Q: The target is a WHG domain-containing protein from an Acidimicrobiia bacterium, with this sequence: MTGRKGLTGQAVVDAATAVVEAKGVSALTLSEVARELGIKPPSLYNHVAGLESLRRDVALRAVQDLGSRLGAAAMGRSGRTALRAIAKEFRVYAATHPGLYELTVQARPDDEEYAKASMRPVEPVIAILRGYDLDEKEAIHAARTLRAALHGFVSLERIGGFGLDVDPDESFAWLVESLAETLEASAARL

The starting design is a 66-residue minibinder: MTQEELKGFSIEELLKMLEESNDLQEMHWLMKELAKKSKAAGDKRNAGYWAVKADHLKSENPGLKN

Backbone model:
Amino acid sequence: MTGRKGLTGQAVVDAATAVVEAKGVSALTLSEVARELGIKPPSLYNHVAGLESLRRDVALRAVQDLGSRLGAAAMGRSGRTALRAIAKEFRVYAATHPGLYELTVQARPDDEEYAKASMRPVEPVIAILRGYDLDEKEAIHAARTLRAALHGFVSLERIGGFGLDVDPDESFAWLVESLAETLEASAARL
Amino acid sequence: MTQEELKGFSIEELLKMLEESNDLQEMHWLMKELAKKSKAAGDKRNAGYWAVKADHLKSENPGLKN
């Protein structure tokens, strides 16, 4: 298992991931990846389809990892408790891996493998929603609402959008509890 | 395969087709039909499950036909 093809596979994606983690998405270039691997850029060019292909491979890994983390957070939980756990893990991921998180947000049309992988973070959300007596349309609205609220919060938090000296942890708890209350009210068949 | 043609298959058959599919349009139509058949069978939880997955797939691939 030696040679450039083995290096080009997992090792190249590992190096690109490290660049994104250390320096952000905008720093991801083939030159920077070659530096991370300790090789000259021409040696890398024969083993990658290009920068966008490599960015896509990092995004694929990131969306799978996010899905695994959310799944683990939800395990053995239901209802409001599961919602708190998933929301907390989502916020932690966005805060500690902001470059990888950014890559998970971008849609990648016409990519079947990516489409399948991008379902992974959705599965724990659906599992929570299945605990509420929601019809199809309500389930769609709930899923869209959860994603929009969580993404909006972490995006504003990343750019310092919370100006007053009020603890953002309390605001996050308010958001999560409000979402849970809305789901619980909908399930009461009002 | 068209969405209309999928109506003739059982949930079990649709699940197998989805498992084997590598065509985004086919996957989208399969998920939608699974939602419809789950609803018709009184399986509200699975109807919601497939509906959310179909919605997510479409949001990532806006060019897909409904």

Where do they meet?

A: The binder's third and fourth helices and nearby loops lie against the target between roughly A107 and R147. That surface mixes nonpolar residues (M119, V122, I126, A139, I140) with charged ones (D110, E112, K116, E123, R130, E136, R144). All structures and outcomes here are unverified predictions, computed rather than measured.

Q: The first round pairs L24F and K39I in the binder's third helix. L24 rests on target D110 and E112, and K39 forms a salt bridge with target E136. How does binding strength respond?

A: Predicted strength falls sharply, and the model cannot place the variant reliably. Isoleucine cannot form that salt bridge and phenylalanine may be too bulky, but either substitution could be responsible.

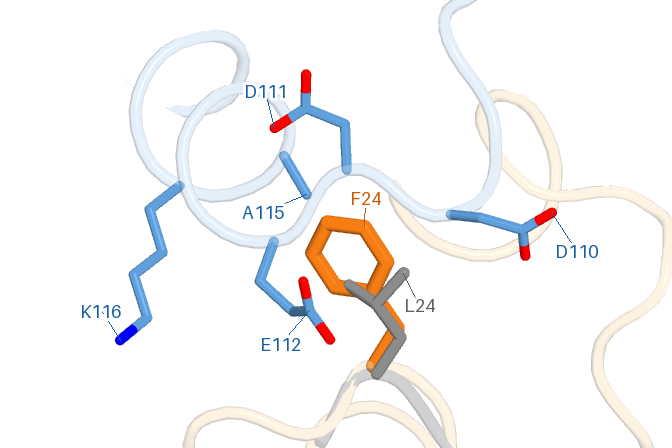
L24F is overlaid on the starting pose near target D110 and E112, with the old side chain gray, the new one orange and target residues blue. Here and below, any dashes link polar atoms that lie close in one sampled model; the discussion ignores those that don't recur across predictions.

Q: R45K and K53M are in the fourth helix. R45 grazes target R130, while K53 lies on target M119 and I126 and pairs with E123. Is binding gained or reduced?

A: Gained, in the prediction, and both substitutions enter the baseline. K45 settles against R130. M53 gives up the salt bridge but touches M119, V122, E123 and I126, and binder H56 now packs against target S118. Methionine plausibly suits this mostly nonpolar patch, though the credit cannot be divided.

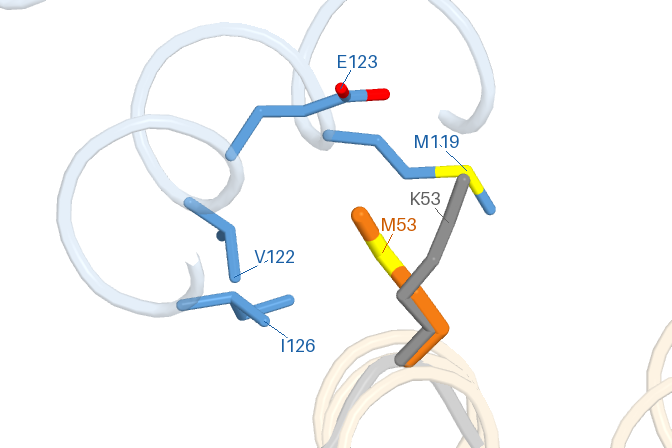
K53M is shown with target M119, V122, E123 and I126.

Q: In this baseline, the binder's loop residue N22 only brushes target E112 and K116. Your call on N22Y: keep, cut or indifferent?

A: Cut; modelled binding worsens. Tyrosine brushes the same residues, so the contacts don't explain the loss.

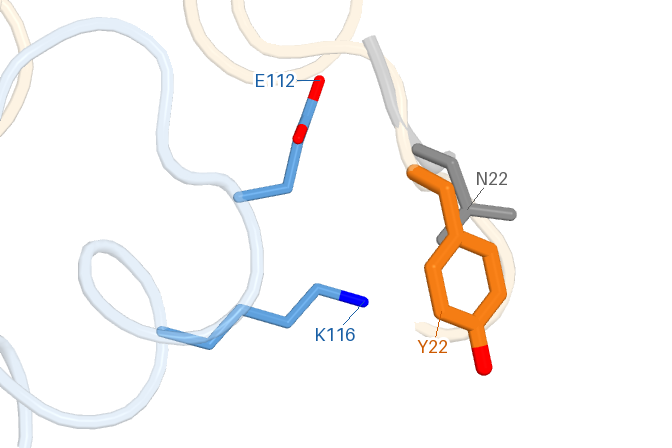
N22Y is shown with target E112 and K116.

Q: Next come L24M and E60D. L24 sits on target D110 and E112, and E60, in the fourth helix, on target A107. I only have budget for improvements. Does this pair qualify?

A: It doesn't; expected binding goes far down. M24 spreads onto target D111 and A115, but D60 only skims A107, P109, S118 and R147, and binder M53 loses target E123. Aspartate may be too short, although methionine could also be at fault.

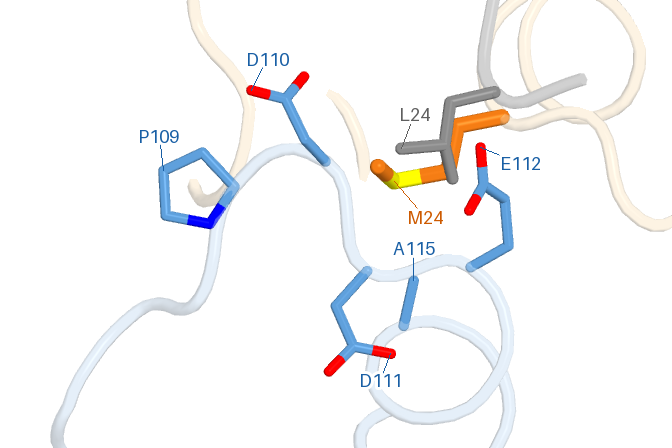
L24M is shown with target D110, D111, E112 and A115.

Q: A47, in the binder's fourth helix, touches target E136. Is A47I an upgrade or a downgrade?

A: A predicted downgrade. I47 still touches E136, and binder Y49 gains target R130, but binder V52 loses target I140. The extra bulk may nudge the helix out of position.

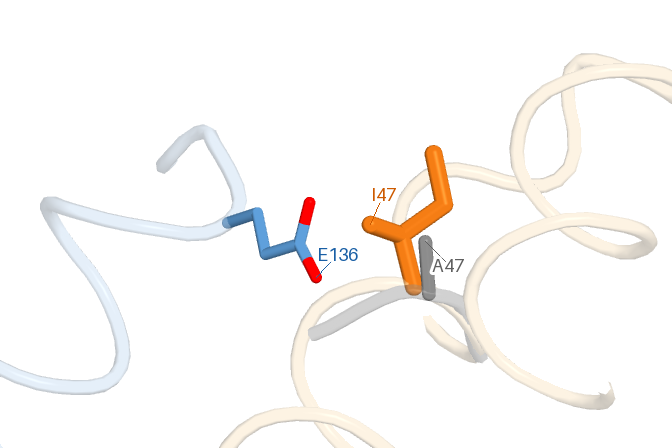
A47I is shown with target E136.

Q: Along that helix, A51 meets target E136 and I140, and V52 nestles among target I126, A139, I140 and A143. What is the impact of A51Q with V52L?

A: Computed binding strength decreases greatly, and no trustworthy pose emerges. Both substitutions enlarge side chains already against the target, so crowding is a likely cause, from either or both.

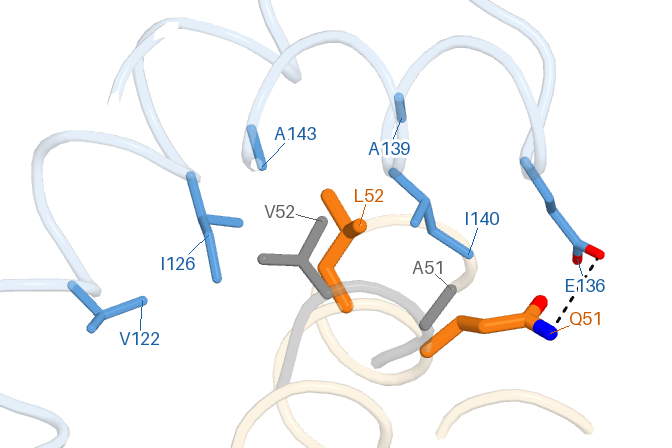
A51Q and V52L are shown with target I126, E136, A139, I140 and A143.

Q: L24T replaces the binder leucine lying on target D110 and E112. Does binding rise or fall?

A: It is predicted to fall. T24 retains only E112, and binder E60 loses target A107. The smaller side chain may cover this edge less well in this baseline.

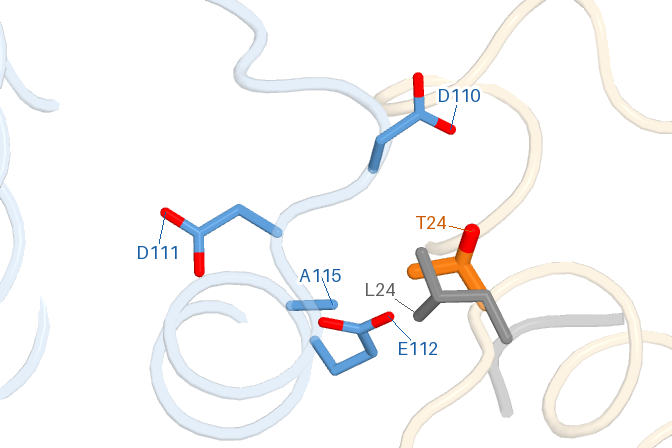
L24T is shown with target D110, D111, E112 and A115.

Q: G48, in the binder's fourth helix, has only glancing contact with target E136 and A139. Keep G48I, cut it, or indifferent?

A: Keep; modelled binding improves, and it joins R45K and K53M in the baseline. I48 packs against A139, binder K45 gains a backbone hydrogen bond to target R130, and binder Y49 leans on R130 too. Binder V52 and E60 lose target A143 and A107, respectively. Isoleucine probably fills space that glycine leaves empty, and may also steady the helix.

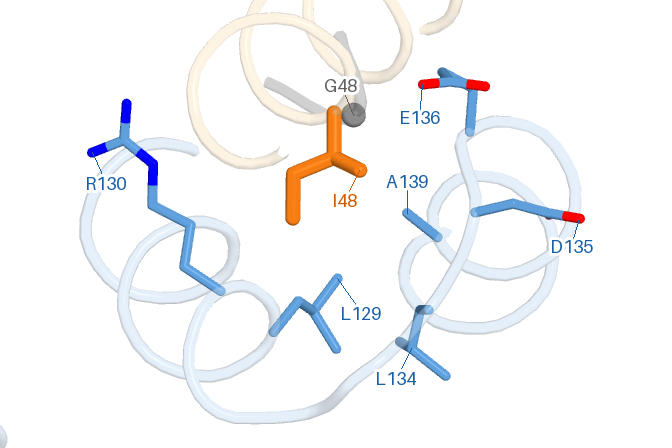
G48I is shown with target L129, R130, L134, E136 and A139.

Q: The binder's loop residue D23 has no lasting target contact. D55, in the fourth helix, touches target I140 and forms a salt bridge with R144. Does D23E with D55P earn a place in my budget?

A: It doesn't; predicted binding drops steeply. E23 hardly reaches target E112, and P55 keeps I140 but loses R144. Binder K44 and I48 gain target L134 and D135, while binder M53 loses E123 and I126, and E60 loses a salt bridge with target R147. Proline removes a charge and tends to distort helices, making it the likelier cause, though it isn't tested alone.

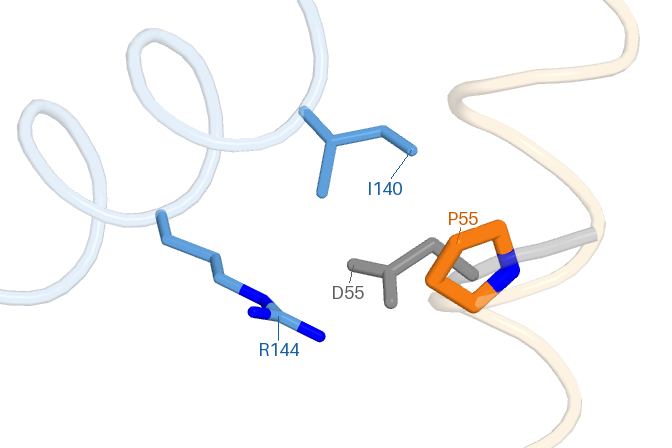
D55P is shown with target I140 and R144.

Q: E60Q alters the binder glutamate that now pairs with target R147. Upgrade or downgrade?

A: Neither; the prediction is a sideways move, and the baseline stays. Q60 trades the salt bridge for packing on target A107. Glutamine keeps glutamate's reach, which may matter more here than charge.

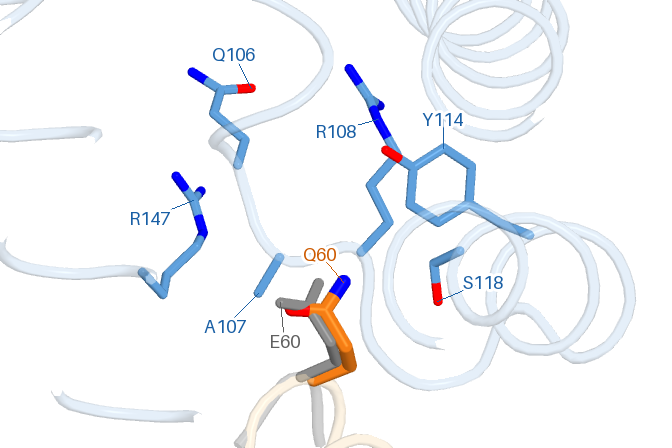
E60Q is shown with target A107 and R147.

Q: Binder I48 rests on target A139, and M53 on target M119, V122, E123 and I126. What do I48H and M53K do to binding strength?

A: It decreases heavily in the model. H48 touches target L129 and R130 as well as A139. K53 restores the E123 salt bridge but loses V122. Binder L57 gains target M119, while binder K39 and H56 lose their packing on E136 and S118. Both positions seem to prefer nonpolar side chains, though their effects aren't separated here.

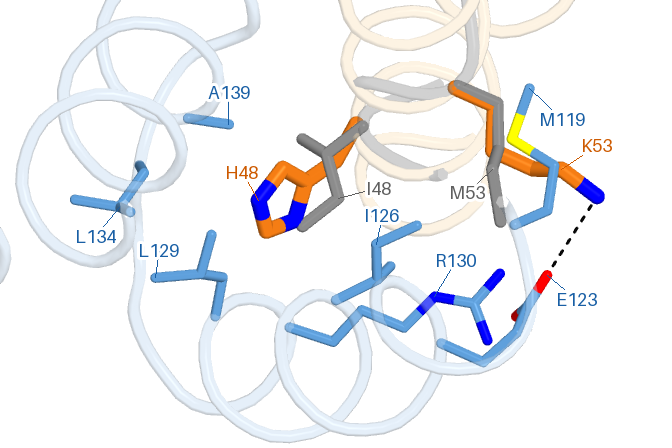
I48H and M53K are shown with target M119, E123, I126, L129, R130 and A139.

Q: Binder L24 still lies on target D110 and E112. Is binding gained or reduced with L24V?

A: Neither; it is predicted to stay about the same, so leucine remains. V24 holds both contacts, binder M27 picks up E112, and binder K44 hydrogen-bonds to the backbone of target L134. A smaller side chain appears sufficient in this baseline.

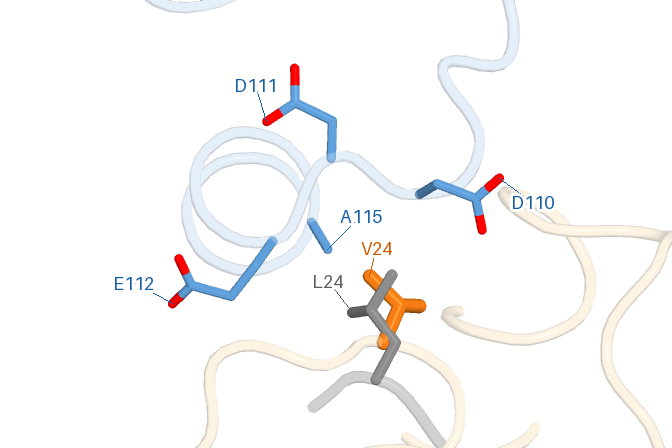
L24V is shown with target D110, D111, E112 and A115.

Q: L24T returns, now with I48 present, again replacing the leucine on target D110 and E112. What's your call?

A: Indifferent; computed binding is roughly flat, and the baseline stands. This time T24 keeps both contacts, binder M27 reaches E112, and binder E19 makes a backbone hydrogen bond to target K116. Given the earlier loss, threonine's effect may depend on the rest of the interface.

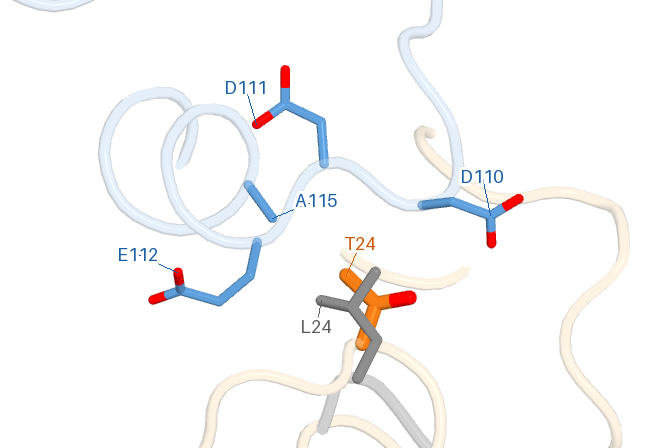
L24T is shown with target D110, D111, E112 and A115.

Q: Binder K45 packs on target R130 and makes a backbone hydrogen bond to it, while A47 touches target E136. Does K45D with A47Y qualify for the budget?

A: It doesn't; expected binding goes down. Both positions keep their contacts and binder K44 bonds to the backbone of target L134. However, binder K39 loses E136, salt bridge included, and binder A51 loses target I140. Together with A47I, this suggests that bulk at 47 disturbs its neighbours, though aspartate may contribute.

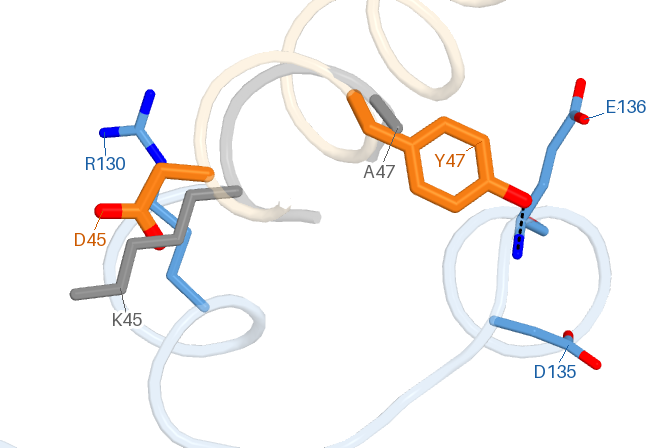
K45D and A47Y are shown with target R130, D135 and E136.

Q: N61, in the loop after the binder's fourth helix, hydrogen-bonds to the backbone of target D110. Is N61G an upgrade or a downgrade?

A: A downgrade, as modelled. G61 makes no stable contact, and binder E60 loses its salt bridge with target R147. Asparagine probably tethers this end of the helix, which flexible glycine would loosen.

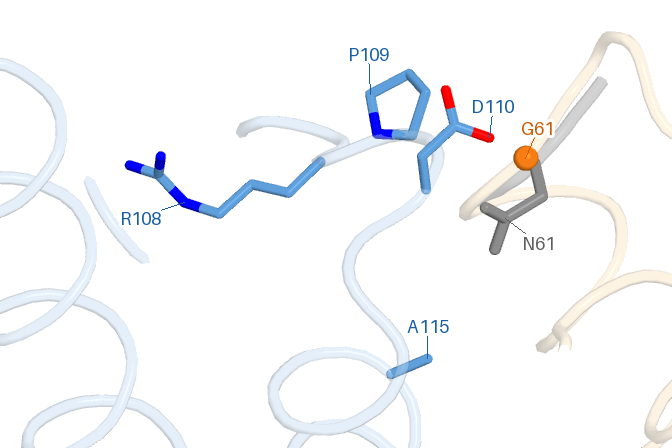
N61G is shown with target R108, P109, D110 and A115.

Q: Which design is best overall?

A: The one carrying R45K, G48I and K53M, which is predicted to bind far better than the start and has a confidently modelled interface: MTQEELKGFSIEELLKMLEESNDLQEMHWLMKELAKKSKAAGDKKNAIYWAVMADHLKSENPGLKN

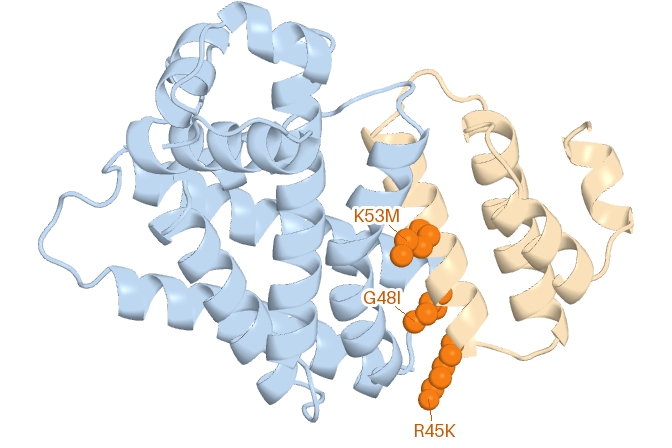
The final complex is shown with the target pale blue, the binder pale orange and the side chains that differ from the start as orange spheres.

Q: What does this target want from a binder?

A: The predictions favor a fourth helix with a nonpolar centre: isoleucine at 48 on target A139, valine at 52 among I126, A139 and I140, and methionine at 53 across M119, V122 and I126. Alanine seems to suit binder positions 47 and 51.

Polar contacts surround that centre. Binder K39, K44 and D55 pair with target E136, D133 and R144. Binder K45 and N46 engage target R130, while Y49, H56 and N61 hydrogen-bond to target E123, S118 and the D110 backbone. Of these, only N61 is substituted alone. Binder position 60 accepts glutamate or glutamine, and 24 accepts leucine, valine or, less consistently, threonine.

The predictions disfavor tyrosine at 22, isoleucine at 47 and glycine at 61. With less certainty, since the evidence comes from paired substitutions, they also argue against larger residues at 24, 51 and 52, polar ones at 48 and 53, tyrosine at 47, proline at 55, aspartate at 60 and losing the lysine at 39.